Q: The target is an HNH endonuclease from Burkholderiaceae, possibly just one domain of it: MHETPNPLHARIARQIAEREAALSPLRACALATESTSARSRILLTVALLDQELAGWKIVAARIEQAAMLEPRTHRAIRMPVLR

The starting binder is an antibody Fv: VH: QVQLVQSGSELKKPGASVRISCKASGYTSTRIHMNWVRQAPGQGLEWMGWINVQFGTPTYAQAFTGRFVFSLDTSVNTAYLQINSLEAGDTAVYYCARGYRKSGGKLDYWGQGTLVTVSS VL: QSALTQPPSASGSPGQSVTISCTGTSSDIGGLDLVSWYQQHPGSAPKLIIYEVSKRPSGVPDRFSGSKSGNTASLTVSGLQAEDEADYYCSSMDYSTGGVFGGGTKLTVL

Folding the sequences together gives this model.
């Protein structure tokens, strides 16, 4: 009854989800922070997470594209193509 | 120490392409951006953009979102700037400069610069 | 994206102090502590001398100092020496768009 997720896809999804979950609270914290020094440090962390998130989304898209290019047949088994 | 060594000067005709290399040595990290900076003769510094070394993703300043291409070959710790469809106005010294992604864009190591001359 | 404004030139005599200004907006210099300063001698690559408004990298003499007030950052060079004659550039970061340089200031030691 369990579908076993592709371990690579699961790792990528976790990287994306962790960063998405962290960004909203950090942006709110930056908006509430009056010290320009403290705000700068928070916004640098936000910028880092934004860049990593964009990078992991590109990795995810490349894996999706590779899966779409694998050949299939009418009579062959419909198989998950990414491992 | 960290060193950035760029490829030698280039003399090109309009319409050609050029590729400048920037090889990093010493203590290297994937937590950096490799930045590209242009300086036309007698002019100031112009930030062109960066490439994220971890993911190979470029970010271009608005003026450089066309004929300019940043890339990496991480197997040899080298960043590249390719300029396509060269114009006389591309004559400049091109610098690579690195900064840590959390540093807010401070550029603590610079290549020696590569002069590209475009003339007919 | 706003350019950072620097005076095109500055000068001082040996042993004196000179201050070079860099004016931006509340969205860069005013709102963030991410100003850097670079020194460039003729024929050479720029060298980082100040980052995060007032911090000096190892090896940069303490006669170079940085500060800001409102939307204006300042580089002060005290105890001027002949070797300080160079072009000076400020830069600032917007976390979403990367960096920008000021137009540069030629410092002459008289």
């Amino acid at each position: 009854m369990h579908e076993t997720p592709n371990p690579l896809h699961a790792r990528i999804a976790r990287q994306i989800a962790e960063r998405e979950a962290a960004l909203s609270p950090l942006r709110a914290c930056a908006l509430a922070t009056e010290s320009t020094s403290a705000r700068s440090r928070i916004l640098l962390t936000v910028a880092l997470l934004d860049q990593e998130l964009a990078g992991w989304k590109i990795v995810a898209a490349r894996i999706e594209q590779a899966a779409m290019l694998e050949p299939r047949t009418h009579r062959a088994i419909r198989m998950p193509v990414l491992r | 120490q960290v060193q950035l060594v760029q490829s030698g000067s280039e003399l090109k005709k309009p319409g050609a392409s050029v590729r400048i290399s920037c090889k990093a040595s010493g203590y290297t990290s994937t937590r950096i951006h490799m930045n590209w900076v242009r300086q036309a003769p007698g002019q100031g510094l112009e930030w062109m953009g960066w490439i994220n070394v971890q993911f190979g993703t470029p970010t271009y300043a608005q003026a450089f979102t066309g004929r300019f291409v940043f890339s990496l070959d991480t197997s040899v710790n080298t960043a590249y700037l390719q300029i396509n469809s060269l114009e006389a106005g591309d004559t400049a010294v091109y610098y690579c400069a690195r900064g840590y992604r959390k540093s807010g864009g401070k550029l603590d190591y610079w290549g020696q610069g590569t002069l590209v001359t475009v003339s007919s | 994206q706003s350019a950072l404004t620097q005076p095109p030139s500055a000068s001082g005599s040996p042993g004196q102090s000179v201050t070079i200004s860099c004016t931006g907006t509340s969205s860069d210099i005013g709102g963030l502590d991410l100003v850097s300063w670079y020194q460039q001698h003729p024929g050479s690559a720029p060298k980082l001398i100040i980052y995060e408004v007032s911090k000096r990298p190892s090896g940069v003499p303490d006669r170079f100092s940085g500060s800001k007030s409102g939307n204006t950052a300042s580089l002060t060079v005290s105890g001027l020496q002949a070797e300080d004659e160079a072009d000076y550039y400020c830069s600032s970061m917007d976390y979403s768009t990367g960096g920008v340089f000021g137009g540069g200031t030629k410092l002459t030691v008289l």

Where is the site?

A: It is a helical stretch of the target from T36 to V59, though the starting binder has no reliable pose. Numbering runs sequentially along each chain. Structures and outcomes alike are computed predictions, not measurements.

Q: The first step pairs heavy-chain N52->L in CDR-H2 with Y100->P in CDR-H3, neither with known contacts. What happens?

A: The pair scores level with the start, which remains the parent sequence. The pose is still too uncertain to interpret.

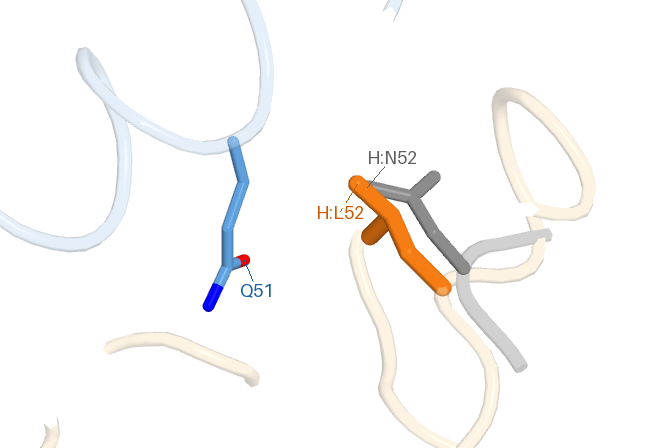
Heavy-chain N52->L near target Q51, with the old side chain gray, the new one orange and target residues blue. Dashes in these pictures mark polar contacts in a single prediction; the text goes by what most predictions agree on, which may be fewer bonds.

Q: And heavy-chain R101->L, in CDR-H3, also without known contacts?

A: Predicted affinity increases, and this becomes the parent sequence. A pose emerges with L101 against target A47 and L48, a nonpolar patch that probably suits leucine better than charged arginine.

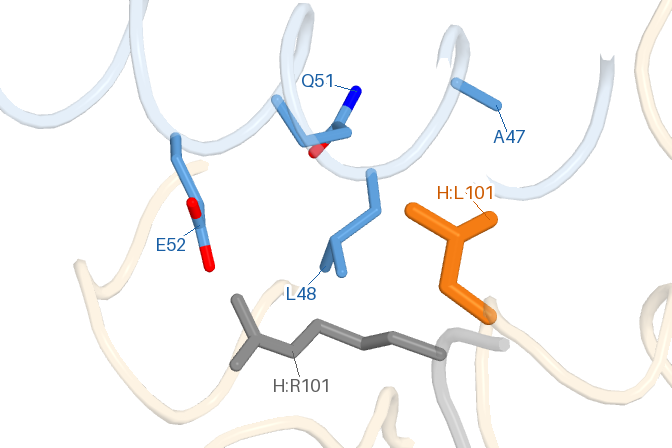
Heavy-chain R101->L with target A47, L48, Q51 and E52.

Q: What if heavy-chain L101->K replaces that contact with A47 and L48?

A: It scores far below the parent sequence, and the pose becomes unreliable again. Like arginine, lysine presumably brings a charge that is costly to bury here.

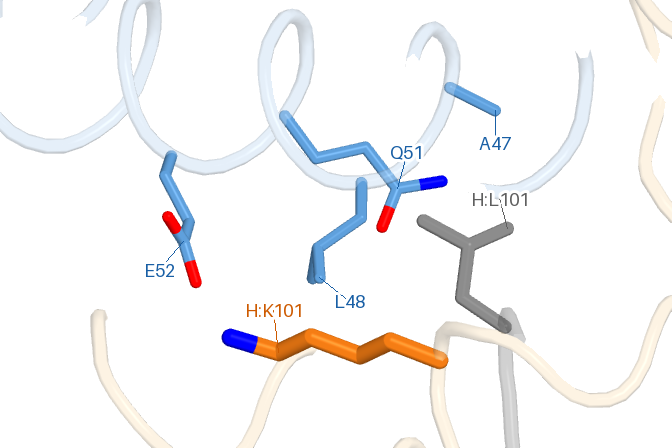
Heavy-chain L101->K with target A47, L48, Q51 and E52.

Q: Heavy-chain L101->T alters the same contact, alongside T57->S in CDR-H2, which grazes target I58. The result?

A: This is a poorer predicted binder. S57 still grazes I58, while T101 keeps L48 but loses A47. Reduced nonpolar coverage is a likely cause, though the swaps are not separated.

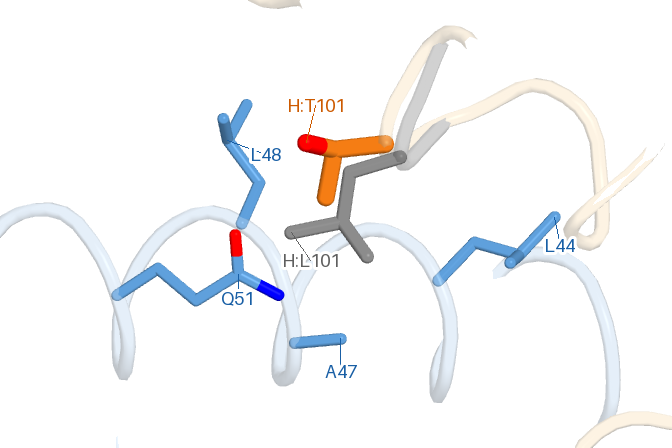
Heavy-chain L101->T with target L44, A47, L48 and Q51.

Q: How about heavy-chain L101->S with G104->S, where the CDR-H3 glycine brushes target L44?

A: Predicted affinity decreases. S104 still brushes L44, and S101 hardly reaches L48. Heavy-chain H33 gains a hydrogen bond to target Q51, apparently too little to offset the lost packing, although either swap could be responsible.

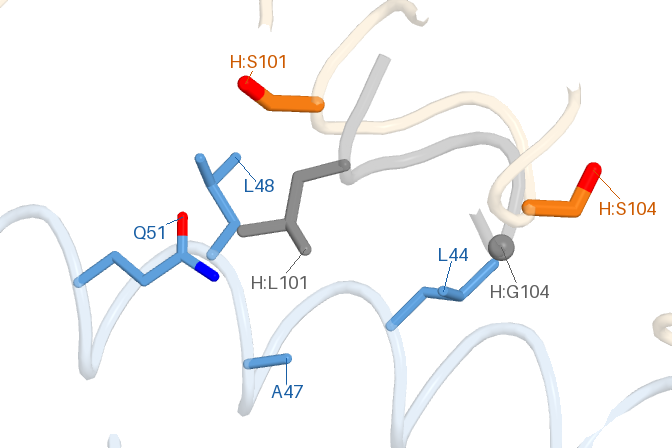
Heavy-chain L101->S and G104->S with target L44, A47, L48 and Q51.

Q: Light-chain L34, in CDR-L1, rests against target S40 and L44. What does L34->F do?

A: It is expected to be a weaker binder. F34 keeps both contacts and the heavy-chain H33 bond to Q51 appears, but light-chain D33 loses its hydrogen bond to target T36, and heavy-chain F55 leaves target P80. The larger ring may shift the fit.

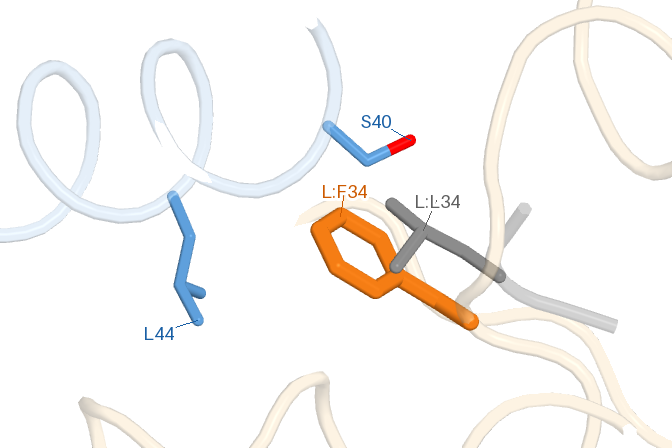
Light-chain L34->F with target S40 and L44.

Q: Heavy-chain N52 hydrogen-bonds to target Q51 in the parent sequence. What about N52->F?

A: It scores above the parent sequence and takes its place. F52 lies across target L48, Q51 and E52, heavy-chain H33 bonds to Q51, and heavy-chain R31 moves away from the like-charged target R19. The ring's broad contact probably outweighs asparagine's bond. Leucine showed no benefit here earlier, but in a double swap without a settled pose.

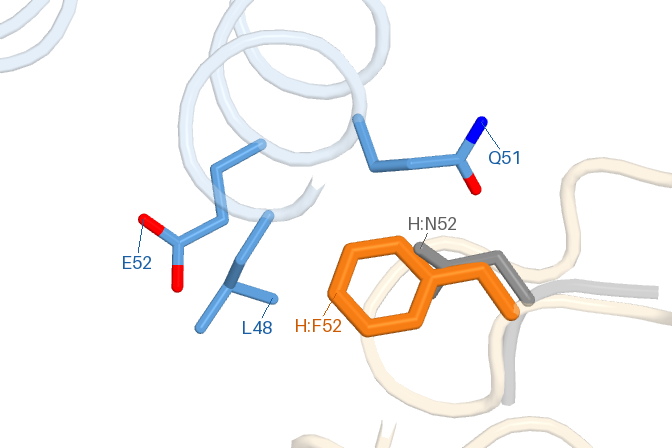
Heavy-chain N52->F with target L48, Q51 and E52.

Q: Light-chain G31, in CDR-L1, hydrogen-bonds through its backbone to target R39. What comes of G31->S?

A: Predicted affinity is essentially unchanged, so the parent sequence stays. Serine keeps the bond, which needs no side chain.

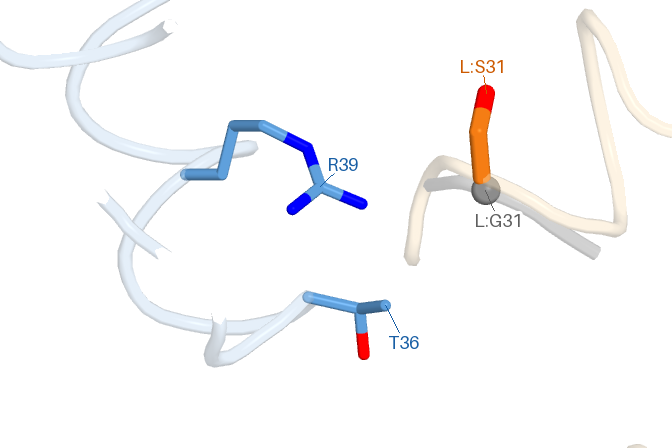
Light-chain G31->S with target T36 and R39.

Q: And light-chain G31->D, at that same backbone contact?

A: It too scores about even, and is not kept. The backbone bond persists, but aspartate forms no salt bridge with R39.

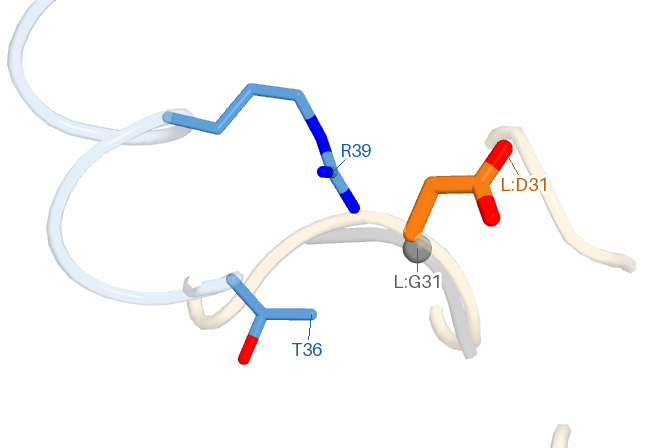
Light-chain G31->D with target T36 and R39.

Q: Light-chain L34->Y, at the S40 and L44 contact, comes with Y95->S in CDR-L3, where tyrosine meets target L43 and A47. How do they fare?

A: Together they make a poorer predicted binder. Y34 keeps its packing and adds hydrogen bonds to the S40 and L44 backbone, but S95 has no lasting contact, and light-chain D33 stops packing against target S37. Both a ring at 34 and the missing ring at 95 could contribute.

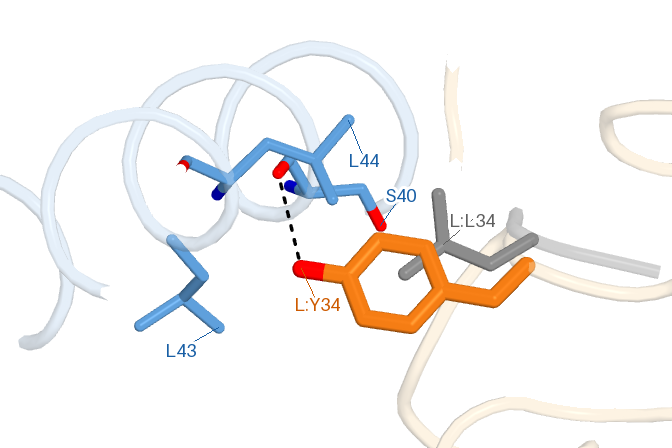
Light-chain L34->Y with target S40, L43 and L44.

Q: Heavy-chain F55, in CDR-H2, covers target E52, G55, W56, V59 and P80, while K102, in CDR-H3, touches T45 and L48. What follows F55->W with K102->P?

A: Predicted affinity decreases sharply. W55 retains only G55, W56 and V59, and P102 just skims target R41 and L44. Despite new contacts elsewhere, heavy-chain F52 loses L48 and E52, and H33 loses its Q51 bond. Either the bulkier ring or a proline-constrained loop might displace the heavy chain.

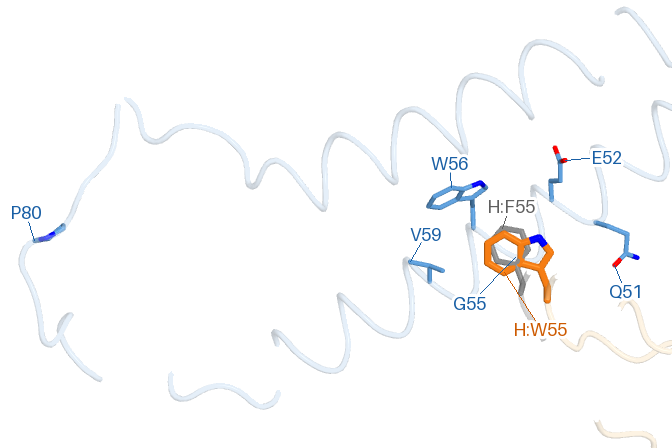
Heavy-chain F55->W with target Q51, E52, G55, W56, V59 and P80.

Q: What about heavy-chain G104->L, which was brushing L44, plus light-chain G31->M at the R39 backbone bond?

A: The pair scores far below the parent sequence. L104 packs against L44, and M31 keeps its bond and lies against R39. However, heavy-chain L101 loses A47, F52 loses L48, and H33 loses its Q51 bond. Since light-chain 31 has tolerated other swaps, crowding at 104 is plausible but unproven.

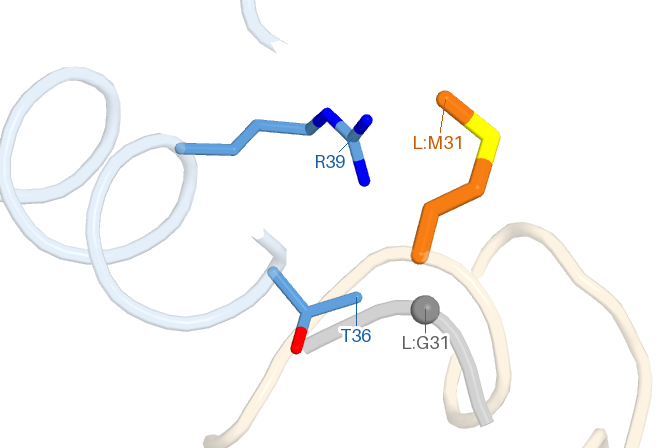
Light-chain G31->M with target T36 and R39.

Q: Heavy-chain Q54, in CDR-H2, lightly contacts target E52 and P80. Does Q54->R matter?

A: Predicted affinity holds about steady, and the parent sequence stays. R54 forms a salt bridge with E52 and a hydrogen bond to the target R83 backbone, but both it and heavy-chain R31 sit near target R19. Attraction and repulsion may cancel.

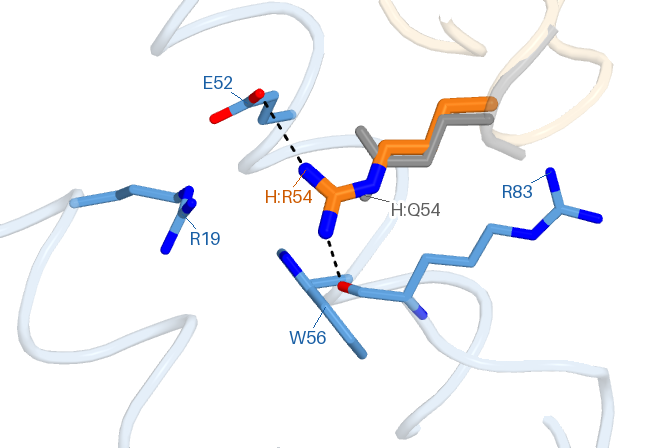
Heavy-chain Q54->R with target R19, E52, W56 and R83.

Q: Light-chain G30, in CDR-L1, grazes target T36. What about G30->D?

A: A weaker binder is expected. D30 gains a salt bridge with target R39 and a backbone hydrogen bond to S40, while light-chain D33 loses its own backbone bond to S40. Replacing the flexible glycine may distort the loop.

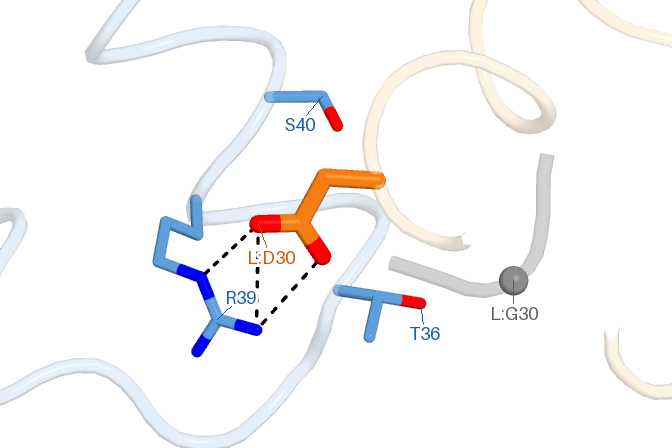
Light-chain G30->D with target T36, R39 and S40, the old binder laid onto the new pose.

Q: Heavy-chain F55->Y adds a hydroxyl to the ring covering E52, G55, W56, V59 and P80. What happens?

A: It is a much poorer predicted binder. Y55 keeps only E52 and G55, heavy-chain F52 loses L48 and E52, and light-chain D33 stops packing against S37. The hydroxyl probably fits badly on this largely nonpolar surface, dislodging neighbouring contacts.

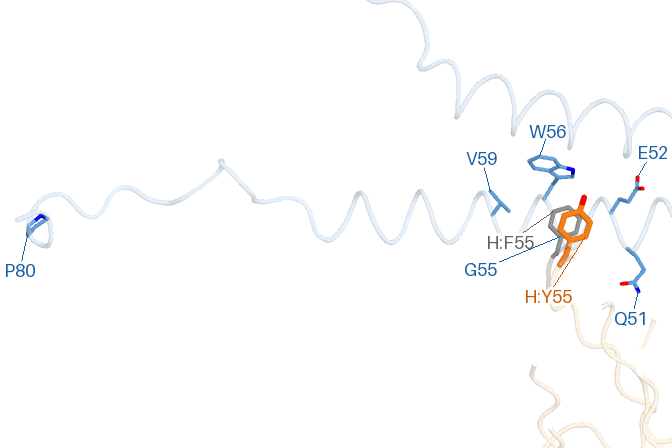
Heavy-chain F55->Y with target Q51, E52, G55, W56, V59 and P80.

Q: And light-chain G31->L, at the R39 backbone bond, with Y95->F, at the L43 and A47 contact?

A: Predicted affinity increases, and both swaps enter the parent sequence. L31 keeps the backbone bond, while F95 adds target L44 to L43 and A47. Without its hydroxyl, the ring may settle better on this nonpolar patch, though neither swap is tested alone.

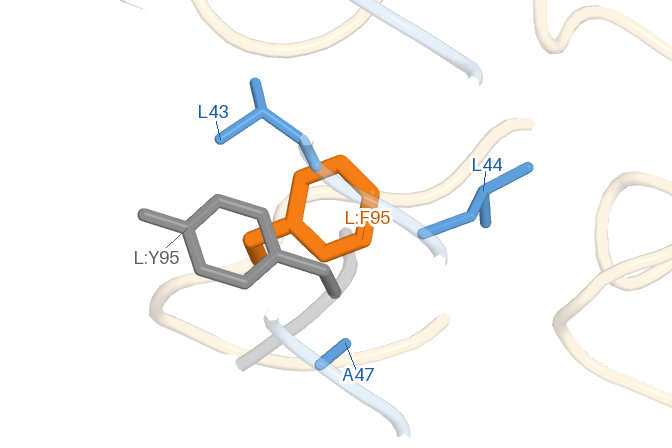
Light-chain Y95->F with target L43, L44 and A47.

Q: Which design is best overall?

A: The one carrying heavy-chain R101->L and N52->F with light-chain G31->L and Y95->F. It scores far above the start, with moderate confidence in its predicted interface.

Its sequence is: VH: QVQLVQSGSELKKPGASVRISCKASGYTSTRIHMNWVRQAPGQGLEWMGWIFVQFGTPTYAQAFTGRFVFSLDTSVNTAYLQINSLEAGDTAVYYCARGYLKSGGKLDYWGQGTLVTVSS VL: QSALTQPPSASGSPGQSVTISCTGTSSDIGLLDLVSWYQQHPGSAPKLIIYEVSKRPSGVPDRFSGSKSGNTASLTVSGLQAEDEADYYCSSMDFSTGGVFGGGTKLTVL

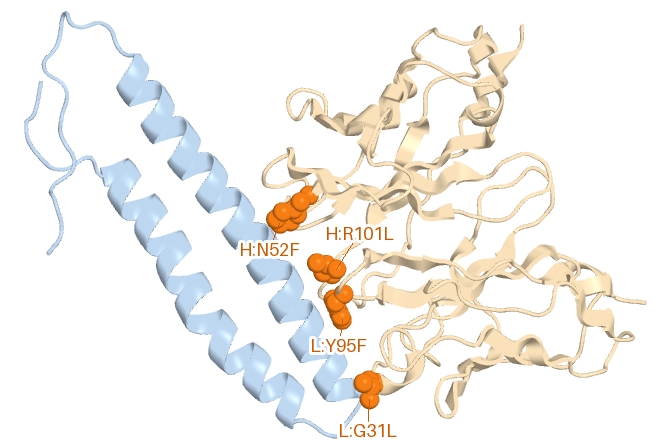
The whole final complex, with the target pale blue, the binder pale orange and side chains that differ from the start as orange spheres.

Q: What does this target want from a binder?

A: The predictions favor nonpolar side chains along its helical face. On the heavy chain, that means leucine at 101 against A47 and L48, phenylalanine at 52 across L48, Q51 and E52, and phenylalanine at 55 over G55, W56 and V59. On the light chain, they favor leucine at 34 against S40 and L44, and probably phenylalanine at 95 against L43, L44 and A47.

Polar contacts flank this core: heavy-chain H33 and R31 meet target Q51 and E52, while light-chain D33 meets T36, S37 and S40, and light-chain E52 pairs with R41. Light-chain 31 bonds through its backbone and accepts varied side chains.

The predictions argue against positive charge at heavy-chain 101, tyrosine at heavy-chain 55, rings at light-chain 34 and aspartate at light-chain 30. On weaker evidence from paired swaps, they also disfavor small polar residues at heavy-chain 101, tryptophan at 55, proline at 102 and bulk at 104. An added salt bridge appears to offer little when it brings like charges together or costs an existing bond.